Target, a sunflower (Helianthus annuus) sequence from the pyruvate/phosphoenolpyruvate kinase-like domain superfamily: MRCCTDELRVRAEELFRTATRDVKHYVEFWKQVPPTEPYRVILGDVRDKLYKTRERARHLLAHDISDVPEETN

Starting antibody Fv: VH: QVQLQESGPGLVKPSETLSLTCTVSGGSISSGGRYWGWIRQPPGKGLEWIGSIYGGELTNYNPSLKSRVTISVDTSKNQFSLKMNSMTAADTAVYYCARIDWYSSSDRPGHFSGIIPYWGQGTLVTVSS VL: QSALTQPPSVSGAPGQRVAISCTGSSAYIGDGNYVHWYQQLPRTAPKLLIYGNNKRRSGVPDRFSGSQSGTSASLVITGLQPEDEADYFCQSYDPILDELVFGTGTKVTVL

Modelled complex:
């Protein structure tokens, strides 16, 4: 069973794109966080939630792209 | 059936920019859920992922090459392209374009991978003065 | 240093069994990741052979099999044939960074 209407699929696509940009930006920020940063645990939690949000959006979209590739020759 | 074909110069001078184009046939580059990417292989050596693009805008690049790589899409021609600046002899390689599909399995829900079911035939780029 | 390491070469006589290892950190090979395998015949593009650790692509002979345990994956060819002489690459994916990583490659020689 497909997960989403066409409108919901468009919005899930937007969520995936936004989450992907956020992950990309946060990875660059995370590289600047020293190991001694007092708030490192909280900042790491934010990083993990951004990764998870992107993956959950990908999961919503993957119901249409779970095909097993066949040999073309 | 999806087919990919690289085009571009086979010879590039040191310090110049490589420009390659991949033409996609048998399918639309605007279809969702796929990355379009470039992979290279120096003669007699291994495969190296260069980068990928999603949705014509979201690029992701190999960190070792990121500073000199740009991947872009031209939907009107059903093509995507690679530009790589500051070429050196170490960049001599066969360059492949590829379609990269999301992969997951019900035995590991929520775990995703990328697989490459379709490759171009490859084009040799030699960097020589 | 490559993130996925394979032996540079393995060899066997026709009919024999060869195994190709692919080892890496738990970021690339482990319970949460998949290893895929590509065959590259001489002067051709690689082609997908095994995906999802152990699934054969349609049309791939059943003498090819894959497995994964711990931080290691393995491609096994039983009943080795002359046409199996090729380069073989493992490939993994970093789901956090959305990055593809290839193994160092293994040349299979049929004696």
């Amino acid at each position: 069973m497909r997960c989403c209407t066409d409108e919901l699929r468009v919005r899930a696509e937007e969520l995936f794109r936004t989450a992907t940009r956020d992950v990309k930006h946060y990875v660059e920020f995370w590289k600047q966080v020293p190991p001694t940063e007092p708030y490192r645990v909280i900042l790491g939690d934010v990083r993990d939630k951004l990764y998870k949000t992107r993956e959950r959006a990908r999961h919503l979209l993957a119901h249409d792209i779970s095909d097993v590739p066949e040999e073309t020759n | 059936q999806v087919q990919l074909q690289e085009s571009g110069p086979g010879l590039v001078k040191p310090s110049e920019t490589l420009s390659l184009t991949c033409t996609v046939s048998g399918g639309s580059i605007s279809s969702g859920g796929r990355y379009w990417g470039w992979i290279r292989q120096p003669p007699g050596k291994g495969l190296e992922w260069i980068g990928s693009i999603y949705g014509g805008e979201l690029t992701n690049y190999n960190p070792s090459l990121k500073s000199r790589v740009t991947i872009s899409v031209d939907t009107s021609k059903n093509q995507f392209s690679l530009k790589m600046n500051s070429m050196t002899a170490a960049d001599t390689a066969v360059y492949y374009c590829a379609r990269i599909d999301w992969y997951s399995s019900s035995d590991r829900p929520g775990h995703f991978s990328g697989i490459i079911p379709y490759w171009g035939q490859g084009t040799l780029v030699t960097v020589s003065s | 240093q490559s993130a996925l390491t394979q032996p540079p070469s393995v060899s066997g006589a026709p009919g024999q069994r060869v195994a190709i290892s692919c080892t890496g950190s738990s970021a690339y090979i482990g319970d949460g990741n998949y290893v895929h395998w590509y065959q590259q015949l001489p002067r051709t593009a690689p082609k997908l052979l095994i995906y999802g650790n152990n699934k054969r692509r349609s049309g791939v002979p059943d003498r090819f099999s894959g497995s994964q345990s711990g931080t290691s994956a393995s491609l096994v060819i039983t009943g080795l044939q002359p046409e199996d002489e090729a380069d073989y690459f493992c490939q993994s994916y970093d789901p956090i960074l959305d990055e593809l990583v290839f193994g160092t490659g293994t040349k299979v020689t049929v004696l």

The site is mostly helical and rich in arginine. It spans target Glu13 to Glu28 and Tyr51 to Thr72, with Phe16 offering an aromatic surface among the charges. Residues are numbered sequentially along each chain, not by an antibody scheme. All structures and binding effects here are computed, and none is measured. Each trial is compared with the template, the best design so far.

## Trial 1

Valine in place of light-chain Tyr51 and glutamate in place of light-chain Ile96 leave predicted binding about level. Glu96 still lies against target Tyr51 and adds a salt bridge to target Arg47, but loses the backbone hydrogen bond to Arg54. Val51 gives up packing on target Val68. These effects may cancel, and the template stays.

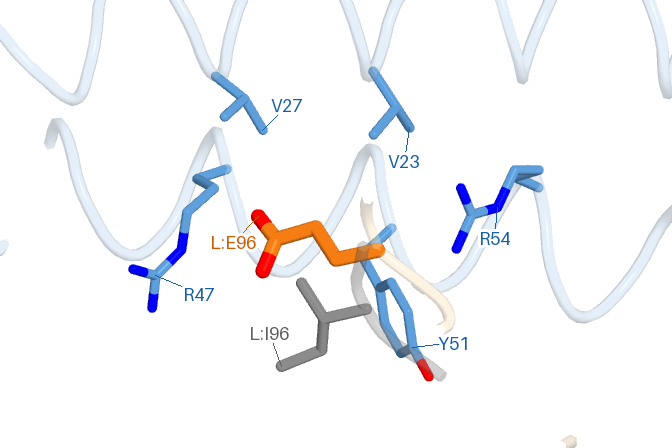
Glutamate in place of light-chain Ile96 near target Arg47, Tyr51 and Arg54, with the old side chain gray, the new one orange and target residues blue. Dashes in these pictures mark polar contacts in a single prediction; the discussion ignores those that don't recur across predictions.

## Trial 2

Tyrosines in place of heavy-chain Gly55 and light-chain Ser58 make no appreciable predicted difference. Position 55 bonds to target Arg17 through its backbone either way, while Tyr58 finds no steady partner. The pose shifts, but neither ring adds a contact of its own. Neither is kept.

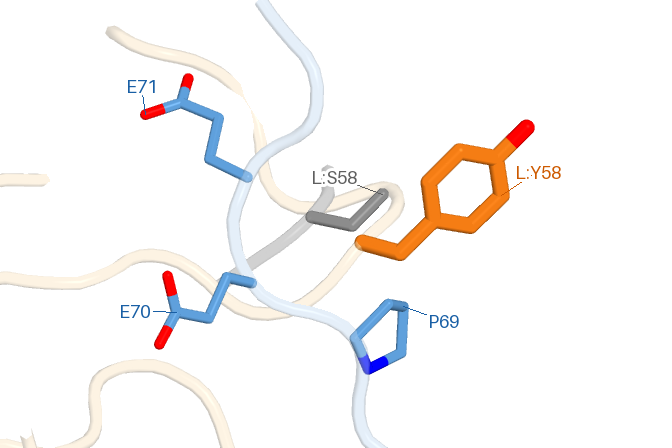
Tyrosine in place of light-chain Ser58, with target Pro69, Glu70 and Glu71.

## Trial 3

With phenylalanines in place of heavy-chain Tyr54 and Trp102, the prediction is essentially unchanged. Phe54 lacks the hydroxyl to hydrogen-bond with target Glu13, yet still packs on Glu13 and Phe16. In a shifted pose, Phe102 retains target Phe16, Arg58 and Leu61 and reaches Ala62 and His63. Plainer rings seem adequate here, though the template stands.

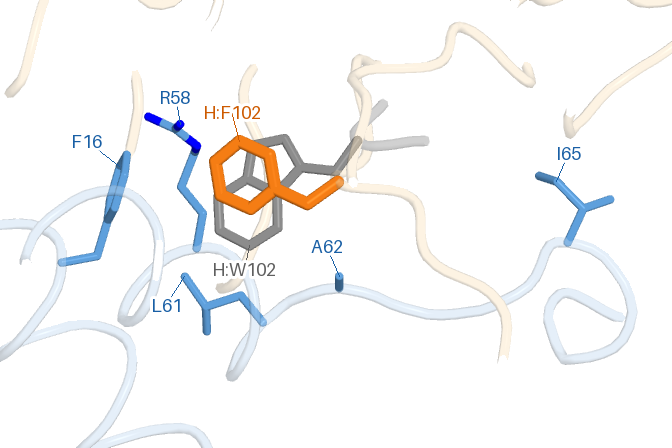
Phenylalanine in place of heavy-chain Trp102, with target Phe16, Arg58, Leu61 and Ala62.

## Trial 4

Tyrosine in place of heavy-chain Leu58, glutamate in place of heavy-chain Phe112, isoleucine in place of light-chain Tyr51 and valine in place of light-chain Ile96 bring a large predicted loss. The complex cannot be placed reliably, so new contacts are unknown. In the template, Leu58 packs on target Arg17, Thr20 and Arg21, and Phe112 on target Arg58. Disturbing these may be costly, but no substitution is isolated. All are dropped.

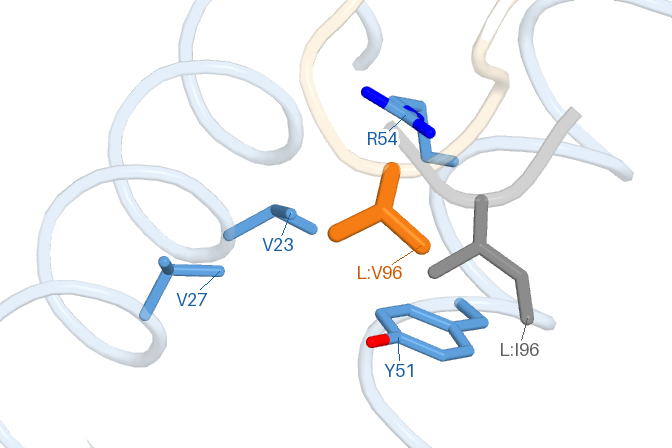
Valine in place of light-chain Ile96, with target Val23, Val27, Tyr51 and Arg54.

## Trial 5

Glutamate in place of heavy-chain Leu58 and asparagine in place of light-chain Asp98 produce a large predicted loss. Again no trustworthy pose emerges. Neutral asparagine cannot reproduce Asp98's salt bridges to target Arg54 and Arg58. Glutamate might seem suited to target Arg17 and Arg21, but leucine may serve better by lying along their nonpolar stems. Either substitution could be responsible, and the template stays.

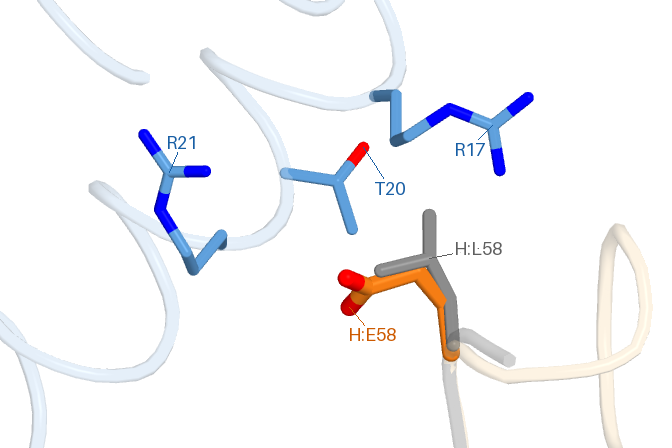
Glutamate in place of heavy-chain Leu58, with target Arg17, Thr20 and Arg21.

## Trial 6

Arginine in place of light-chain Pro95 and glutamate in place of light-chain Asp98 give a predicted gain. Glu98 preserves the salt bridges to target Arg54 and Arg58, adds packing on Arg54 and no longer sits close to the like-charged target Glu55. Arg95 keeps the backbone hydrogen bond to target Arg54. The longer acid plausibly fits these charges better, although the pair shares the credit. Both enter the template.

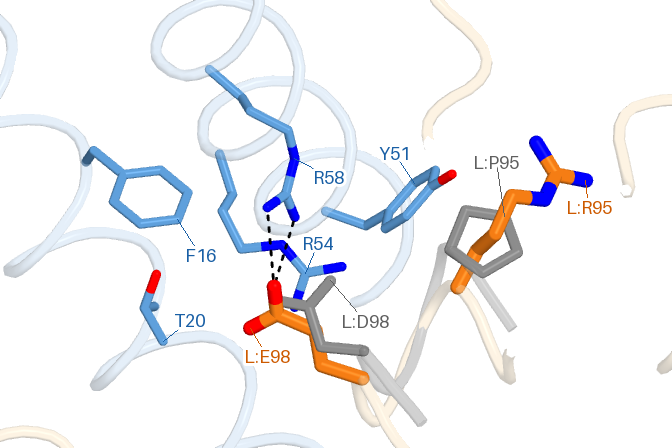
Arginine in place of light-chain Pro95 and glutamate in place of light-chain Asp98, with target Tyr51, Arg54 and Arg58.

## Trial 7

Glycine in place of heavy-chain Thr59, phenylalanine in place of heavy-chain Tyr103, isoleucine in place of heavy-chain Phe112 and leucine in place of light-chain Tyr51 amount to a predicted loss. Gly59 keeps the backbone bond to target Lys24, and Phe103 and Leu51 make little or no contact. Ile112 stays on target Arg58 but trades Ala62 for His59. Elsewhere, heavy-chain Tyr35 loses its hydrogen bond to target Arg58, while other polar contacts form. The contacts reveal no single cause, and the set is dropped.

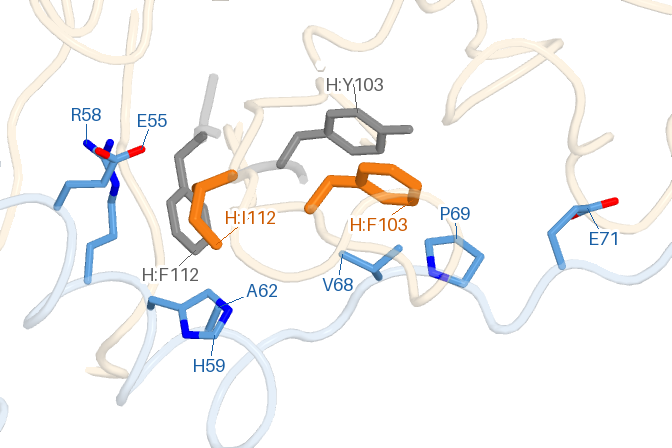
Isoleucine in place of heavy-chain Phe112 and phenylalanine in place of heavy-chain Tyr103, with target Arg58, His59, Ala62 and Val68.

## Trial 8

Tyrosine in place of heavy-chain Gly110 and aspartate in place of light-chain Glu99 yield a predicted gain. Where glycine had no steady contact, the ring packs on target Arg56 and His59, whose flat groups suit an aromatic partner. Position 99 has no steady contact before or after, making Tyr110 the likelier contributor. Both are carried forward.

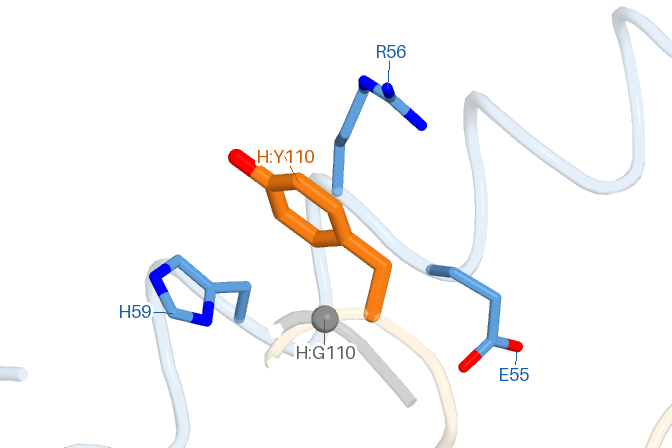
Tyrosine in place of heavy-chain Gly110, with target Glu55, Arg56 and His59.

## Trial 9

Aspartate in place of heavy-chain Tyr103 and lysine in place of light-chain Ser58 lead to a predicted loss. Ser58 had been hydrogen-bonded to target Glu70, whereas lysine only grazes the target's tail. Asp103 reaches target Ala62, but the pose moves and heavy-chain Phe112 leaves target Arg58, His59 and Ala62. That lost packing may explain the result. The template is retained.

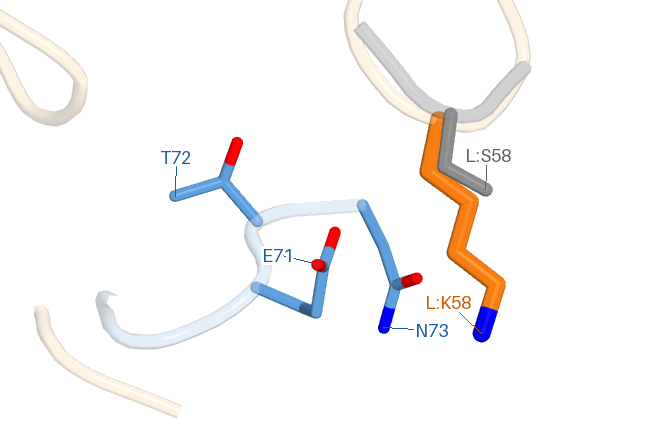
Lysine in place of light-chain Ser58, with target Glu71, Thr72 and Asn73 and the old binder laid onto the new pose.

## Trial 10

A predicted loss follows from glycine in place of heavy-chain Phe112 and tyrosine in place of light-chain Arg57. Glycine forfeits the ring's packing on target Arg58, His59, Ala62 and Ile65. Tyr57 meets target Ile65 but gives up arginine's hold on Val68, Pro69 and Glu71. The shifted pose brings new bonds to target His63, apparently too little to compensate. Neither substitution is kept.

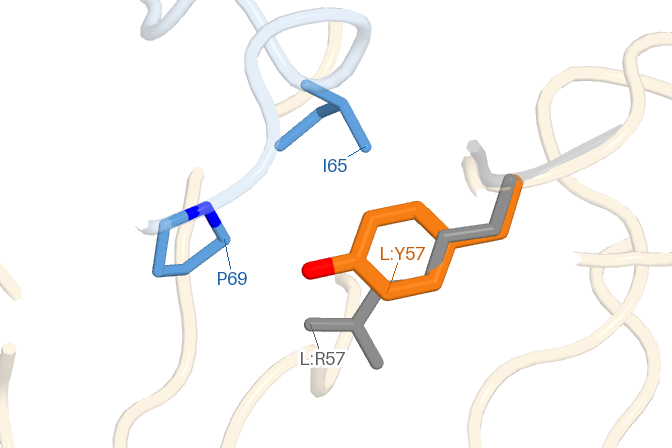
Tyrosine in place of light-chain Arg57, with target Ile65 and Pro69 and the old binder laid onto the new pose.

## Trial 11

Proline in place of heavy-chain Arg99 and aspartate in place of heavy-chain Tyr103 cause a large predicted loss. Both original residues only brush the target, so the effect is probably indirect, perhaps through a reshaped CDR-H3 loop. As the pose shifts, heavy-chain Tyr110 leaves target Arg56 and heavy-chain Phe112 leaves target His59 and Ala62. Both trials with Asp103 thus disturb Phe112. The template stays.

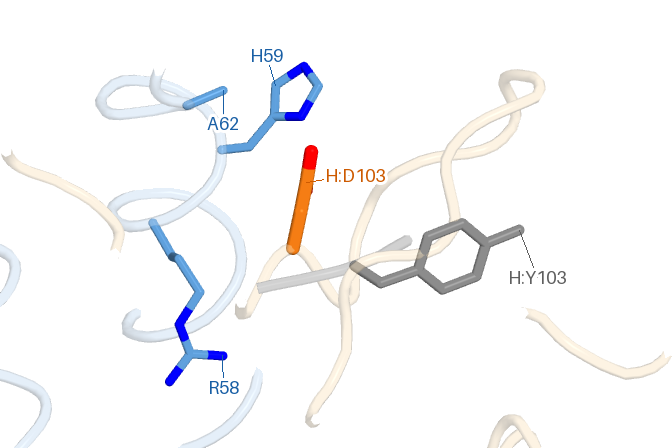
Aspartate in place of heavy-chain Tyr103, with target Arg58, His59 and Ala62 and the old binder laid onto the new pose.

## Trial 12

Leucine in place of heavy-chain Gly55, serine in place of heavy-chain Gly114, aspartate in place of light-chain Asn54 and serine in place of light-chain Tyr93 deliver a predicted gain. Leu55 just skims target Glu13 and Arg17, and the others have no steady contact, so direct interactions explain little. Heavy-chain Gly32 and Arg34 now hydrogen-bond to target His63, which may help. All four substitutions join the template.

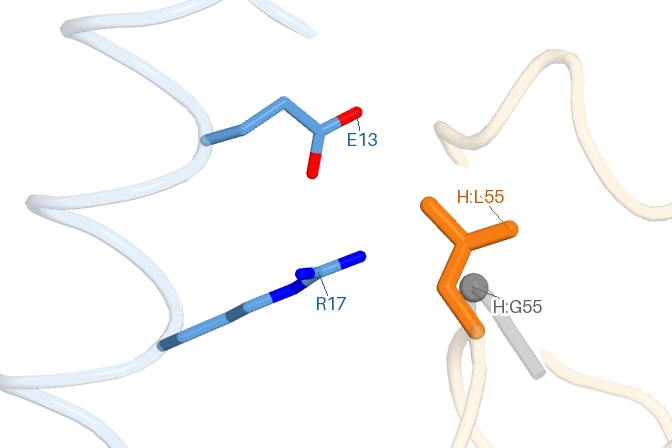
Leucine in place of heavy-chain Gly55, with target Glu13 and Arg17.

## Trial 13

Predicted binding holds steady with alanine in place of heavy-chain Leu55 and valine in place of light-chain Leu97. Valine packs on target Val27 as leucine did, and Ala55 still brushes target Arg17. This suggests that leucine's bulk at 55 matters little to the previous gain. The template is unchanged.

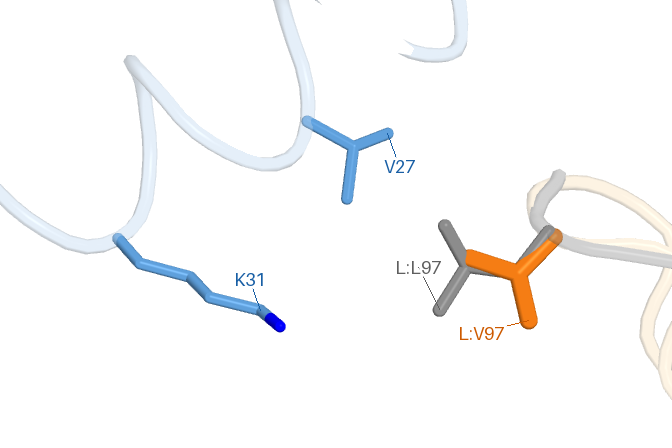
Valine in place of light-chain Leu97, with target Val27 and Lys31.

## Trial 14

Isoleucine in place of heavy-chain Tyr54 and glycine in place of heavy-chain Ser104 result in a large predicted loss. Ile54 keeps target Phe16 but loses the hydrogen bond to Glu13 and the packing on Glu13 and Arg17. Gly104 gains a backbone bond to target Ile65, yet the pose shifts and the His63 contacts disappear. Both are dropped.

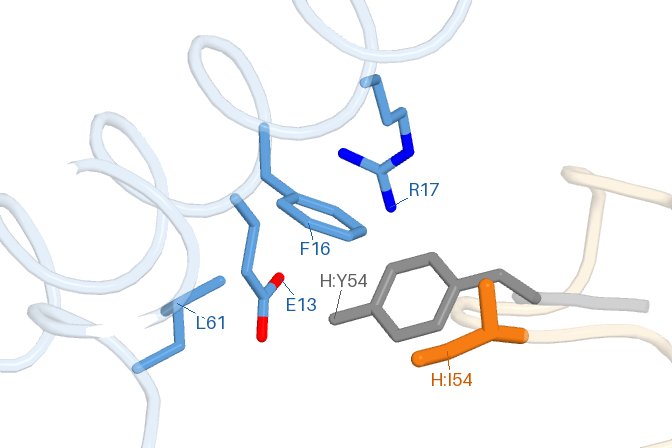
Isoleucine in place of heavy-chain Tyr54, with target Glu13, Phe16 and Arg17.

## Trial 15

Leucine in place of heavy-chain Tyr54 and serine in place of heavy-chain Arg99 give a predicted loss. Leu54 likewise packs only on target Phe16, and the hydrogen bonds to target His63 go. Position 99 has no steady contact either way. Since phenylalanine was tolerated at 54, the ring probably matters more than the hydroxyl, though none of these substitutions was tried alone. The template stays.

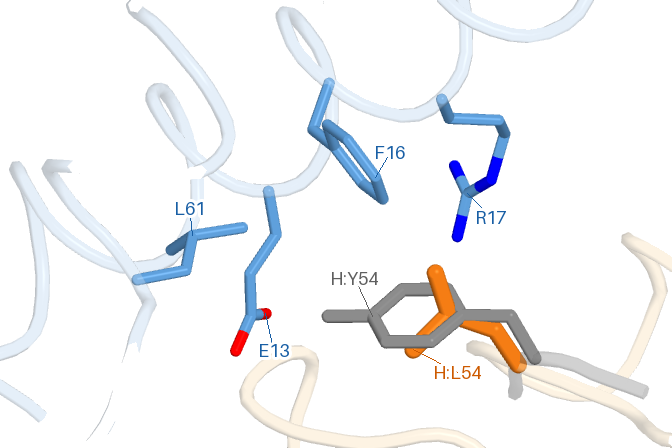
Leucine in place of heavy-chain Tyr54, with target Glu13, Phe16 and Arg17.

## The resulting design

The best design combines the substitutions of trials 6, 8 and 12. It shows a large predicted gain over the start, with moderate confidence in the modelled interface.

Its sequence: VH: QVQLQESGPGLVKPSETLSLTCTVSGGSISSGGRYWGWIRQPPGKGLEWIGSIYLGELTNYNPSLKSRVTISVDTSKNQFSLKMNSMTAADTAVYYCARIDWYSSSDRPYHFSSIIPYWGQGTLVTVSS VL: QSALTQPPSVSGAPGQRVAISCTGSSAYIGDGNYVHWYQQLPRTAPKLLIYGNDKRRSGVPDRFSGSQSGTSASLVITGLQPEDEADYFCQSSDRILEDLVFGTGTKVTVL

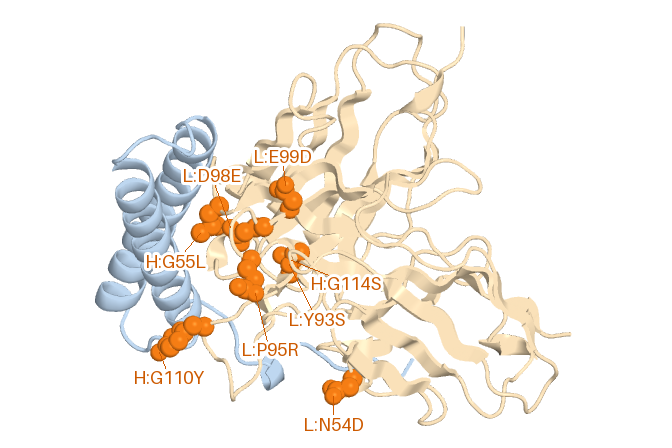
The whole final complex, with the target pale blue, the binder pale orange and side chains that differ from the start as orange spheres.

The predictions favor aromatic heavy-chain residues against the target's helices: position 54 on Glu13, Phe16 and Arg17, position 102 on Phe16 and Arg58, Tyr110 on Arg56 and His59, and Phe112 on Arg58, His59 and Ala62. They also favor an acid at light-chain 98, preferably glutamate alongside Arg95, bridging target Arg54 and Arg58. Heavy-chain Leu58 along target Arg17, Thr20 and Arg21 looks worth preserving, while leucine or valine at light-chain 97 suits target Val27.

The substitutions to avoid, each judged only in combination, are aliphatic residues at heavy-chain 54, removal of the ring at heavy-chain 112, tyrosine or glutamate at heavy-chain 58, and a neutral residue at light-chain 98. The predictions also argue against proline at heavy-chain 99 and aspartate at heavy-chain 103, which may unsettle the loop that presents the aromatic rings.